The target is a SET domain-containing protein from Gammaproteobacteria: MSEHYLRDDLVEVRNSEVHGRGLFASRDIARNTELGQCKVKPAKGSGPYVLWLDDEGEERYRVLCDLRFINHNKRANVAYYDDLTVVALKKIKAGDELFHDYGEEWT

The starting binder is a 121-residue nanobody (VHH): EVQLVESGGGVVQPGGSLRLSCAASGFDIRRYRMYWYRQAAGIERELIASISSFGYTKYVDSVKGRFTISRDNSENTMYLQMNSLRAEDTGLYYCAARRRIVGGRPTPKYWGQGTLVTVSS

The two are predicted to dock like this:
């Protein structure tokens, strides 16, 4: 598919109080920092770690790398873009959990 | 500064072909979903084709089988090959782009100025 990478100098997987596992900042992360490019496979179903790249659900991918551990929260501090990069939406302090939302139109 | 510049429009007879180009500057189209819209006189712009960052294409029924959208990321350029042109295809053709958050707004953020296609005998 496309090349993938993860800034594992900036993030790590830890236990999350809400979701079992989560992705956390190991250092302060500046707004607009690119945290990685997801490793993915095409998917046909819904389920955990599946991203829908179109509204009709015809283009879907399952995330295979540790970027899959970013949990959902309305107080999102990162976004998945539909080029499958993950980018910080705001400054994230070391120790904070990374959260995404399904786009700002949900709120 | 973001810019999209269309070219390749012109006058053709019904049944003819044209190839439109959309040259992007100020951003890398590799990261963007790219779109072609058209606007006939007196009506709203309509989406006619789109292509994802991974090359997944969609077309409206009226152009399916006749038009082909493509991208060349190394040239930072998107194309629309238009075959079997009809009088109804006459209009301004716009390229457009969006770097979309998954689940976010589907509508384009950046727009070109348009290139005119006239299909007439």
């Amino acid at each position: 598919m496309s090349e993938h990478y993860l800034r594992d100098d900036l993030v790590e997987v830890r236990n999350s109080e809400v979701h079992g596992r989560g992705l956390f900042a190991s250092r302060d992360i500046a707004r607009n920092t690119e945290l990685g490019q997801c490793k993915v496979k095409p998917a046909k179903g819904s389920g955990p770690y599946v991203l829908w790249l179109d509204d009709e659900g015809e283009e879907r991918y399952r995330v295979l790398c540790d970027l899959r551990f970013i949990n959902h929260n309305k107080r999102a501090n990162v976004a998945y873009y539909d080029d499958l990069t993950v980018v910080a939406l705001k400054k994230i302090k070391a120790g904070d959990e990374l959260f995404h939302d399904y786009g700002e139109e949900w709120t | 500064e973001v810019q999209l510049v269309e070219s390749g429009g012109g006058v053709v007879q019904p049944g003819g072909s044209l190839r439109l180009s959309c040259a992007a500057s100020g951003f890398d189209i590799r990261r963007y979903r790219m779109y072609w819209y058209r606007q006939a006189a007196g009506i709203e712009r309509e989406l006619i084709a789109s292509i994802s960052s991974f090359g997944y294409t969609k077309y409206v029924d009226s152009v399916k089988g006749r038009f082909t959208i493509s991208r060349d990321n190394s040239e930072n350029t998107m194309y629309l090959q238009m075959n079997s042109l009809r009088a109804e295809d006459t209009g301004l053709y716009y390229c457009a782009a969006r770097r979309r958050i998954v689940g976010g707004r589907p509508t384009p953020k950046y727009w070109g100025q348009g290139t005119l296609v006239t299909v007439s005998s």

Residues are numbered sequentially along each chain, not by an antibody scheme. All structures and binding outcomes here are computed, not measured.

The site combines acidic target loops (E34, D54 to E59, D82 and D83) with strands bearing hydrophobic and aromatic residues. In the starting model, binder R31, R33, K58, R99 and R100 form salt bridges with the acids. In CDR2, F54 rests on a patch including target Y61 and L84, while in CDR3, I101 and V102 lie along target A79 to Y81. Each variant is made from the best design so far, called the parent.

With F54G+Y56F, predicted binding comes out about equal to the parent's. Glycine gives up the contacts of binder F54 with target M1, L53, Y61, D83 and L84. Binder F56 still lies against target E58 and E59 but, lacking a hydroxyl, no longer hydrogen-bonds to E58. The ring at 54 appears dispensable in this combination, and the parent is unchanged.

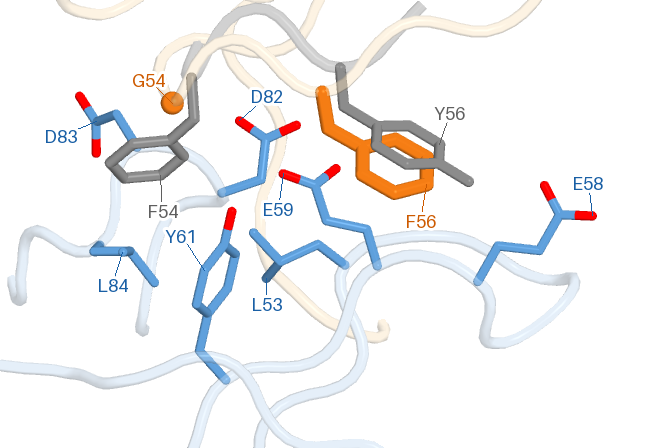
F54G+Y56F near target E58, E59, Y61 and L84, with old side chains gray, new ones orange and target residues blue. In every panel, a dashed line is a polar contact in that particular model; the description keeps to bonds found in a majority of the models.

Swapped into the parent, Y56F+G103E does not appreciably alter predicted binding. Binder E103 gains a backbone hydrogen bond with target V50 and both touches and hydrogen-bonds to target Y102. However, the pose shifts: binder F56 has no steady contact, and R99 loses its salt bridge to target D83. Gains and losses may cancel, and the variant is not kept.

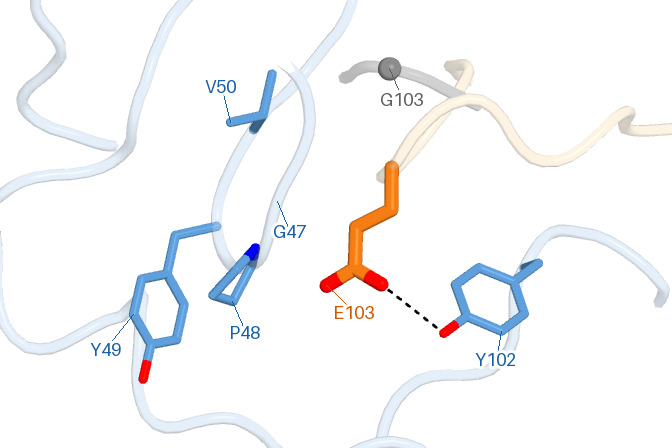
G103E near target V50 and Y102, with the old binder superposed on the new pose.

The Y56F+G104S variant outperforms the parent in predicted binding. Where binder G104 only grazes target G103, serine packs against it and hydrogen-bonds to target E105. Binder F56 stays against target E58 and E59. Because the earlier pairs containing Y56F are neutral, the serine is the likelier source of the gain, although it is not tested alone. Both substitutions are carried forward.

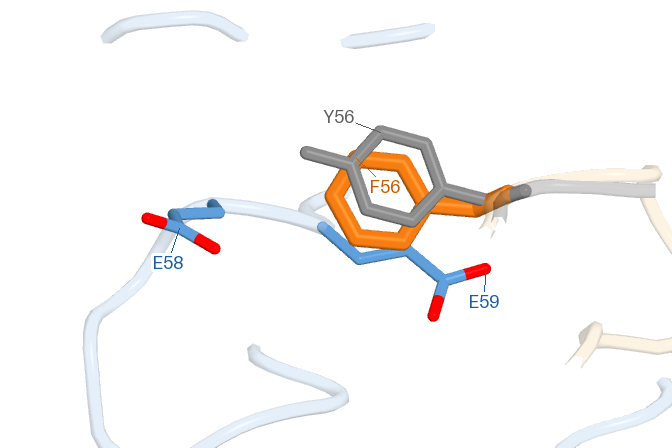
Y56F beside target E58 and E59.

Compared with this new parent, the binder carrying R31Y+R99H shows a large loss of predicted affinity. In the parent, both arginines form salt bridges with target E34 and D83. The variant cannot be placed reliably, plausibly because neither tyrosine nor a mostly neutral histidine replaces that positive charge. It is discarded.

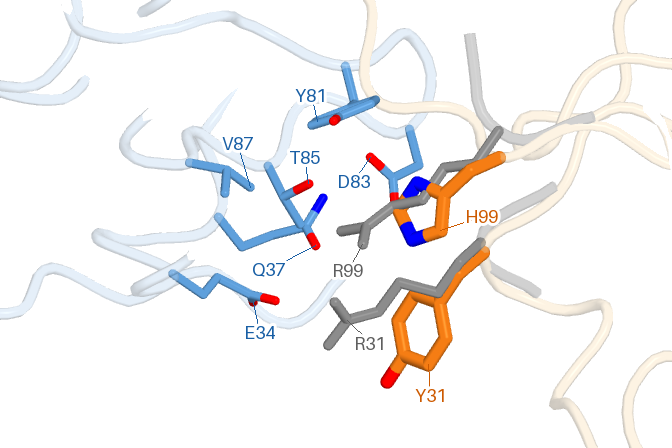
R31Y+R99H near target E34, Y81, D83 and T85, with the variant superposed on the parent's pose.

If the parent is edited by F56G+R100G, it is expected to bind far less strongly. The pair removes the ring lying on target E58 and E59 and the arginine that engages target D82 and the L53 backbone. No dependable pose emerges. Lost side chains and extra loop flexibility could both contribute, and the parent stands.

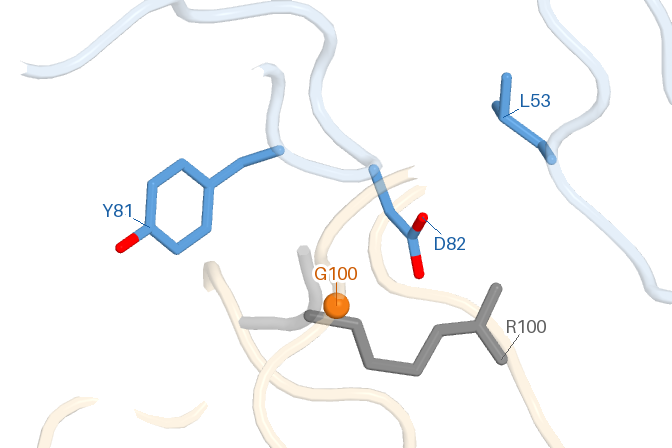
R100G near target L53, Y81 and D82.

With S53Y+R100K, modelled binding comes out about level with the parent's. Binder Y53 retains contact with target D83 and adds a hydrogen bond to Q37. Binder K100 keeps the packing and backbone pairing with target D82, but loses the salt bridge there and the bond to target L53. Either lysine is adequate or the tyrosine compensates; neither is retained.

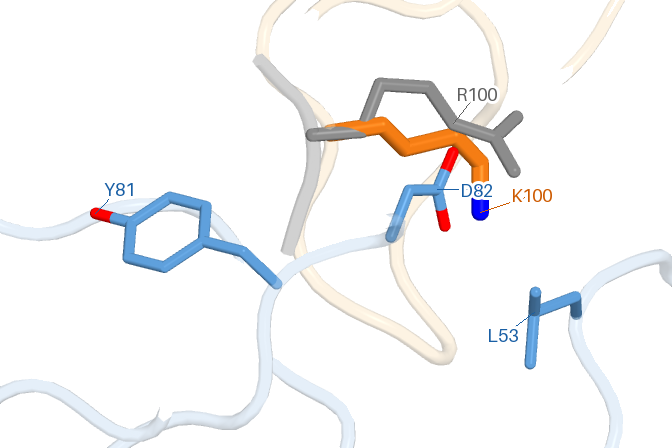
R100K near target L53, Y81 and D82.

Introduced into the parent, F54Q+P106D boosts predicted binding. Glutamine preserves packing on target Y61 and L84, though not D83, and binder R33 gains a hydrogen bond to the target L53 backbone. Binder position 106 has no steady contact before or after. A polar residue may suit the edge of an acidic patch, or D106 may alter the CDR3 conformation, but the contacts do not settle this. The variant becomes the parent.

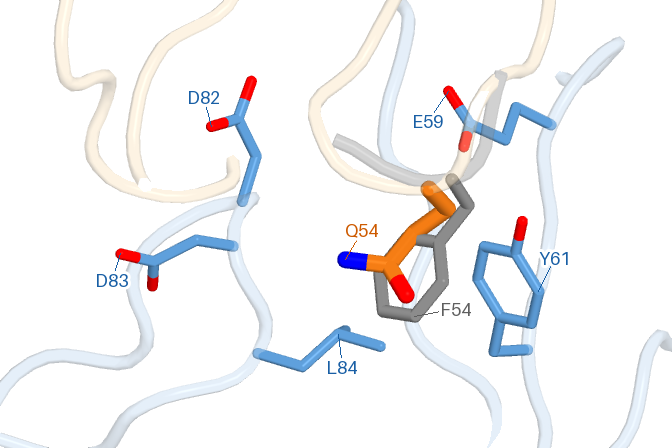
F54Q near target Y61, D83 and L84.

The S52D+G103K variant falls far short of the parent in predicted binding and yields no reliable pose. Binder S52 normally hydrogen-bonds to target E59, so aspartate would set like charges side by side. Lysine also adds bulk where the binder's glycine only brushes target Y102 and G103. Either could be responsible, and both are dropped.

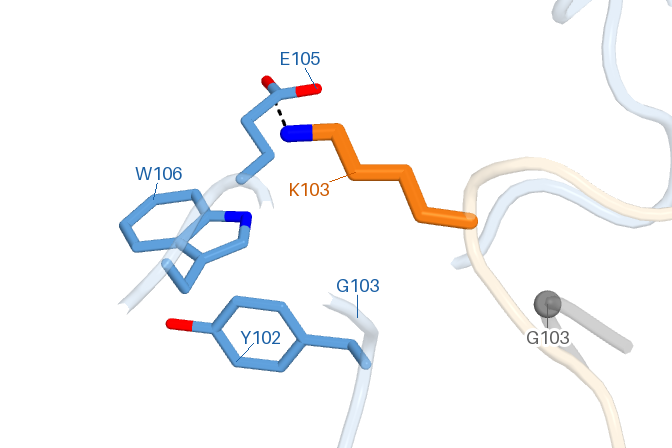
Binder G103K near target Y102, G103, E105 and W106.

Relative to the parent, the binder carrying S53A+T107A shows a gain in predicted affinity. Binder A53 still packs against target D83 but gives up serine's hydrogen bond to the D82 backbone, and binder R100 loses its bond to target L53. Binder position 107 makes no lasting contact in either form. The contacts do not explain the gain. Both substitutions are carried forward.

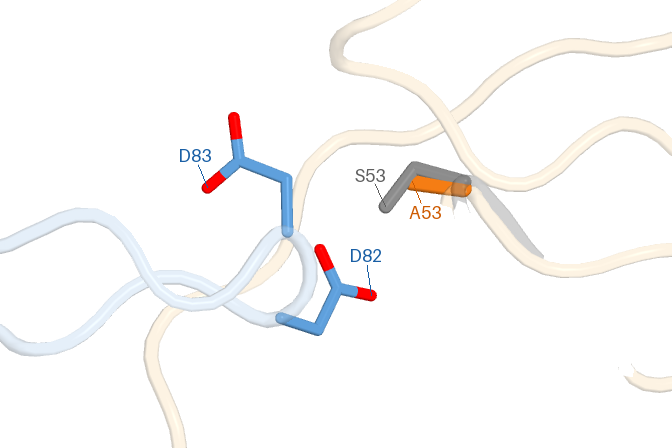
S53A beside target D82 and D83.

Edited by Q54G+F56Y, the binder is expected to bind less strongly than the parent. Binder Q54 packs on target Y61 and L84 and, in this parent, hydrogen-bonds to the D83 backbone; glycine scarcely reaches the surface. Binder Y56 packs as F56 does, while K58 and R100 lose salt bridges to target E58 and D55, respectively. Since glycine at 54 is tolerated earlier alongside F56, the loss may reflect the value of glutamine, the return of tyrosine, or both. The parent is retained.

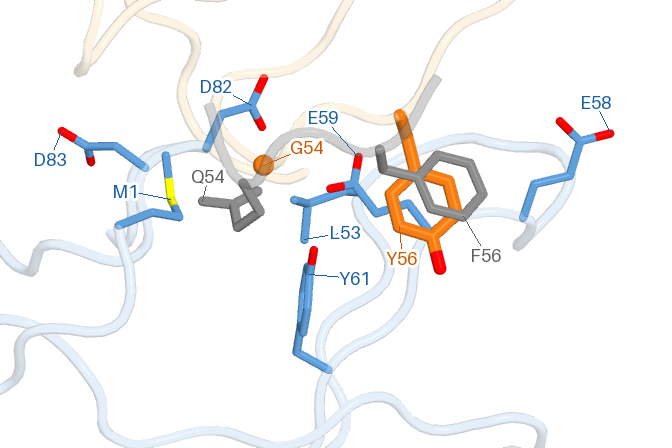
Q54G+F56Y near target E58, E59, Y61 and D83.

With R100N+I101W, computed binding comes out weaker than for the parent. Binder N100 preserves the backbone bonds to target D82 but cannot form the salt bridge with D55. Binder W101 covers target A79 and Y81, just as isoleucine does. Lost charge is a plausible cause, though the bulkier ring may also fit less well. The variant is set aside.

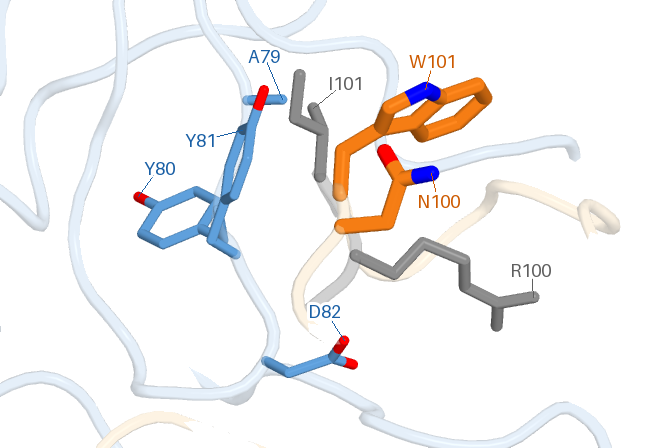
R100N+I101W along target A79 to D82, with the old binder superposed on the new pose.

Placed in the parent, S52R+G103T impairs predicted binding. Binder R52 forms salt bridges with target D54 and E59, and T103 contacts target Y102 and the D101 backbone. Meanwhile, the bridges from binder R33 to target E59 and from binder R100 to target D55 disappear. The added arginine may compete for an acid that already has a partner. Neither substitution is kept.

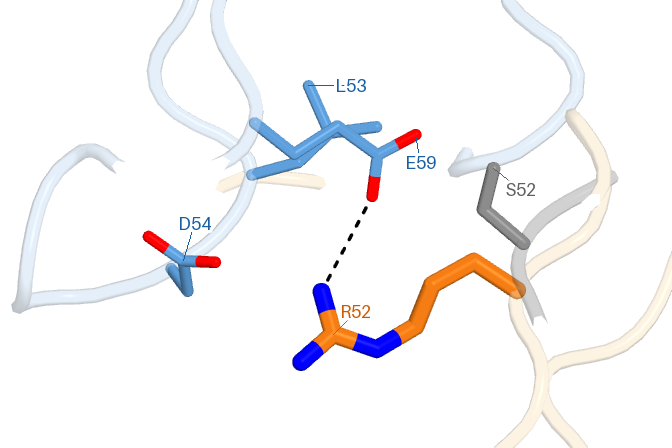
S52R near target L53, D54 and E59.

The R31K+G103A variant underperforms the parent in modelled binding. Binder K31 keeps the salt bridge to target E34 but not to D83, suggesting that arginine's broader guanidinium group spans these acids better. Binder A103, like glycine, only skims target Y102, and binder R100 loses its bridge to target D55. The effects cannot be separated, and the parent stays.

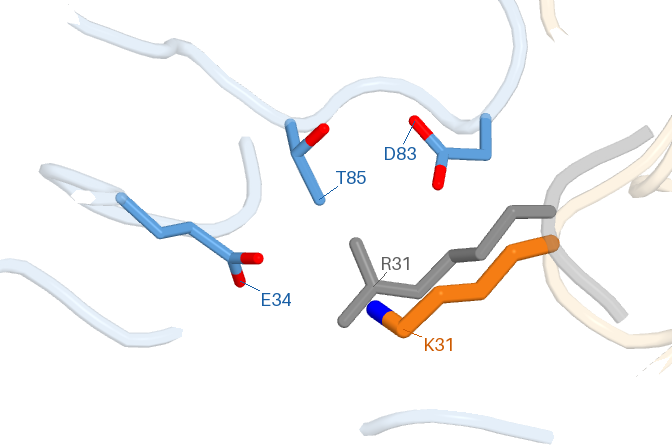
R31K near target E34, D83 and T85.

In comparison to the parent, the binder carrying A53G+R99Y shows a large drop in predicted affinity. Binder Y99 still packs on target Y81 but lacks arginine's salt bridge to D83 and hydrogen bond to T85. Binder G53 trades packing on target D83 for a backbone bond to D82. The pose shifts, and binder R100 loses its bonds to target D55 and D82, consistent with R99 helping to anchor CDR3. The variant is discarded.

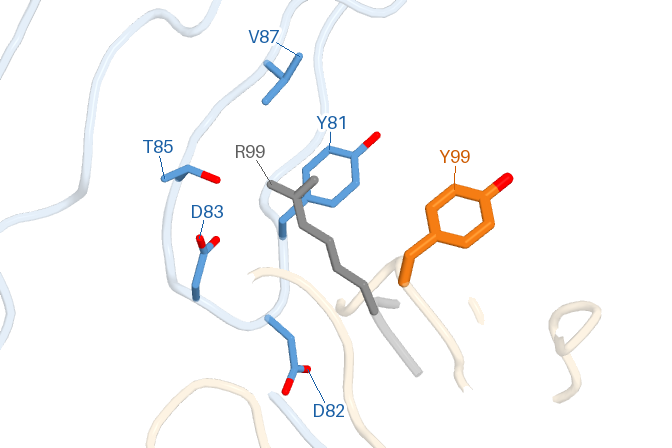
R99Y near target Y81, D83 and T85.

If the parent receives R33Y+F56M, it is predicted to bind much less strongly. Binder Y33 hydrogen-bonds to target E59 and the L53 backbone and touches D82, but the salt bridges to both acids are gone. Binder M56 retains packing on target E58 and E59. Lost charge at 33 is the more evident explanation, although a cost from methionine cannot be excluded. The parent stands.

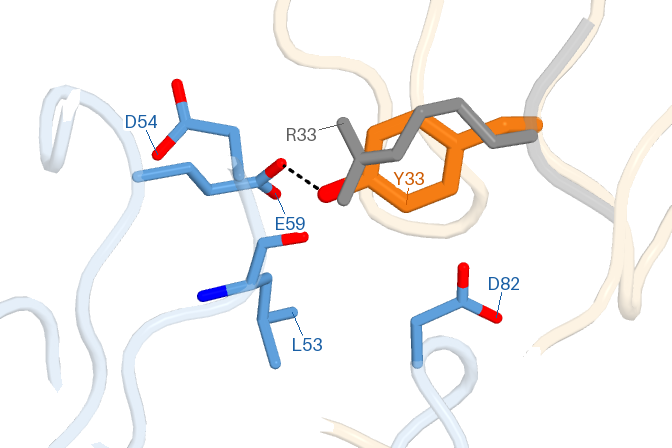
R33Y near target L53, E59 and D82.

With S104T+K109Y, predicted binding comes out weaker than for the parent. Neither binder position has a steady target contact in this parent or the variant, so the earlier bond from S104 to target E105 has not persisted. Binder Q54 and R100 even gain hydrogen bonds to the target backbone. The contacts leave the loss unexplained, and the pair is not kept.

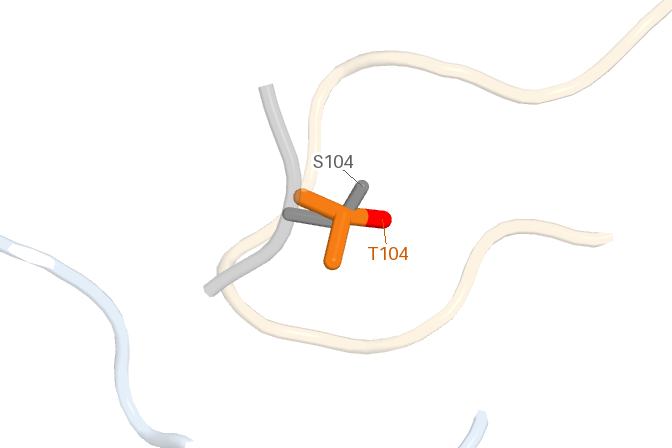
S104T, with no target residue close enough to be drawn.

The best design carries S53A+F54Q+Y56F+G104S+P106D+T107A, has a confidently modelled interface and is predicted to bind far better than the starting nanobody.

Its sequence is: EVQLVESGGGVVQPGGSLRLSCAASGFDIRRYRMYWYRQAAGIERELIASISAQGFTKYVDSVKGRFTISRDNSENTMYLQMNSLRAEDTGLYYCAARRRIVGSRDAPKYWGQGTLVTVSS

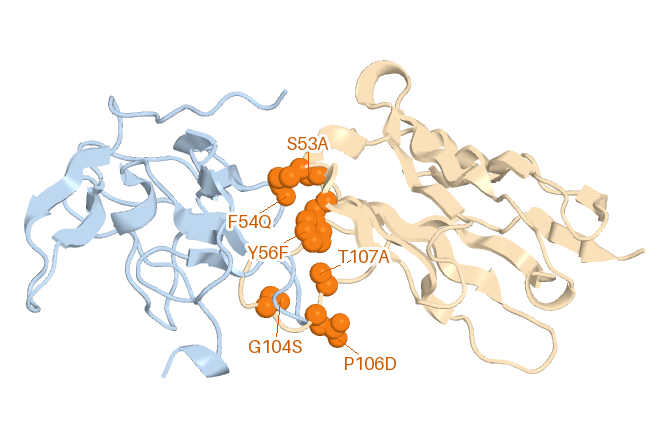
The final complex, with the target pale blue, the binder pale orange and side chains that differ from the start as orange spheres.

For this target, the predictions favor well-placed positive charge: binder R31 between target E34 and D83, R33 between E59 and D82, K58 among D54, E56 and E58, R99 on D83, and R100 by D55 and D82. Lysine is tolerated at binder position 100 in one pairing, but every other variant replacing one of these arginines fares worse. Binder I101 and V102 supply hydrophobic packing along target A79 to Y81, supported by backbone pairing from binder positions 100 and 102.

In CDR2, the favored arrangement is a small hydrogen-bond donor at 52 facing target E59, alanine at 53 against target D83, glutamine at 54 on target Y61 and L84, and phenylalanine at 56 over target E58 and E59. Binder S104, D106 and A107 accompany gains without holding steady contacts in the final model. The predictions disfavor neutral replacements for the interface arginines and an acidic or bulky residue at 52, and show no benefit from enlarging binder G103. Because all substitutions come in pairs, these preferences for single positions remain inferences.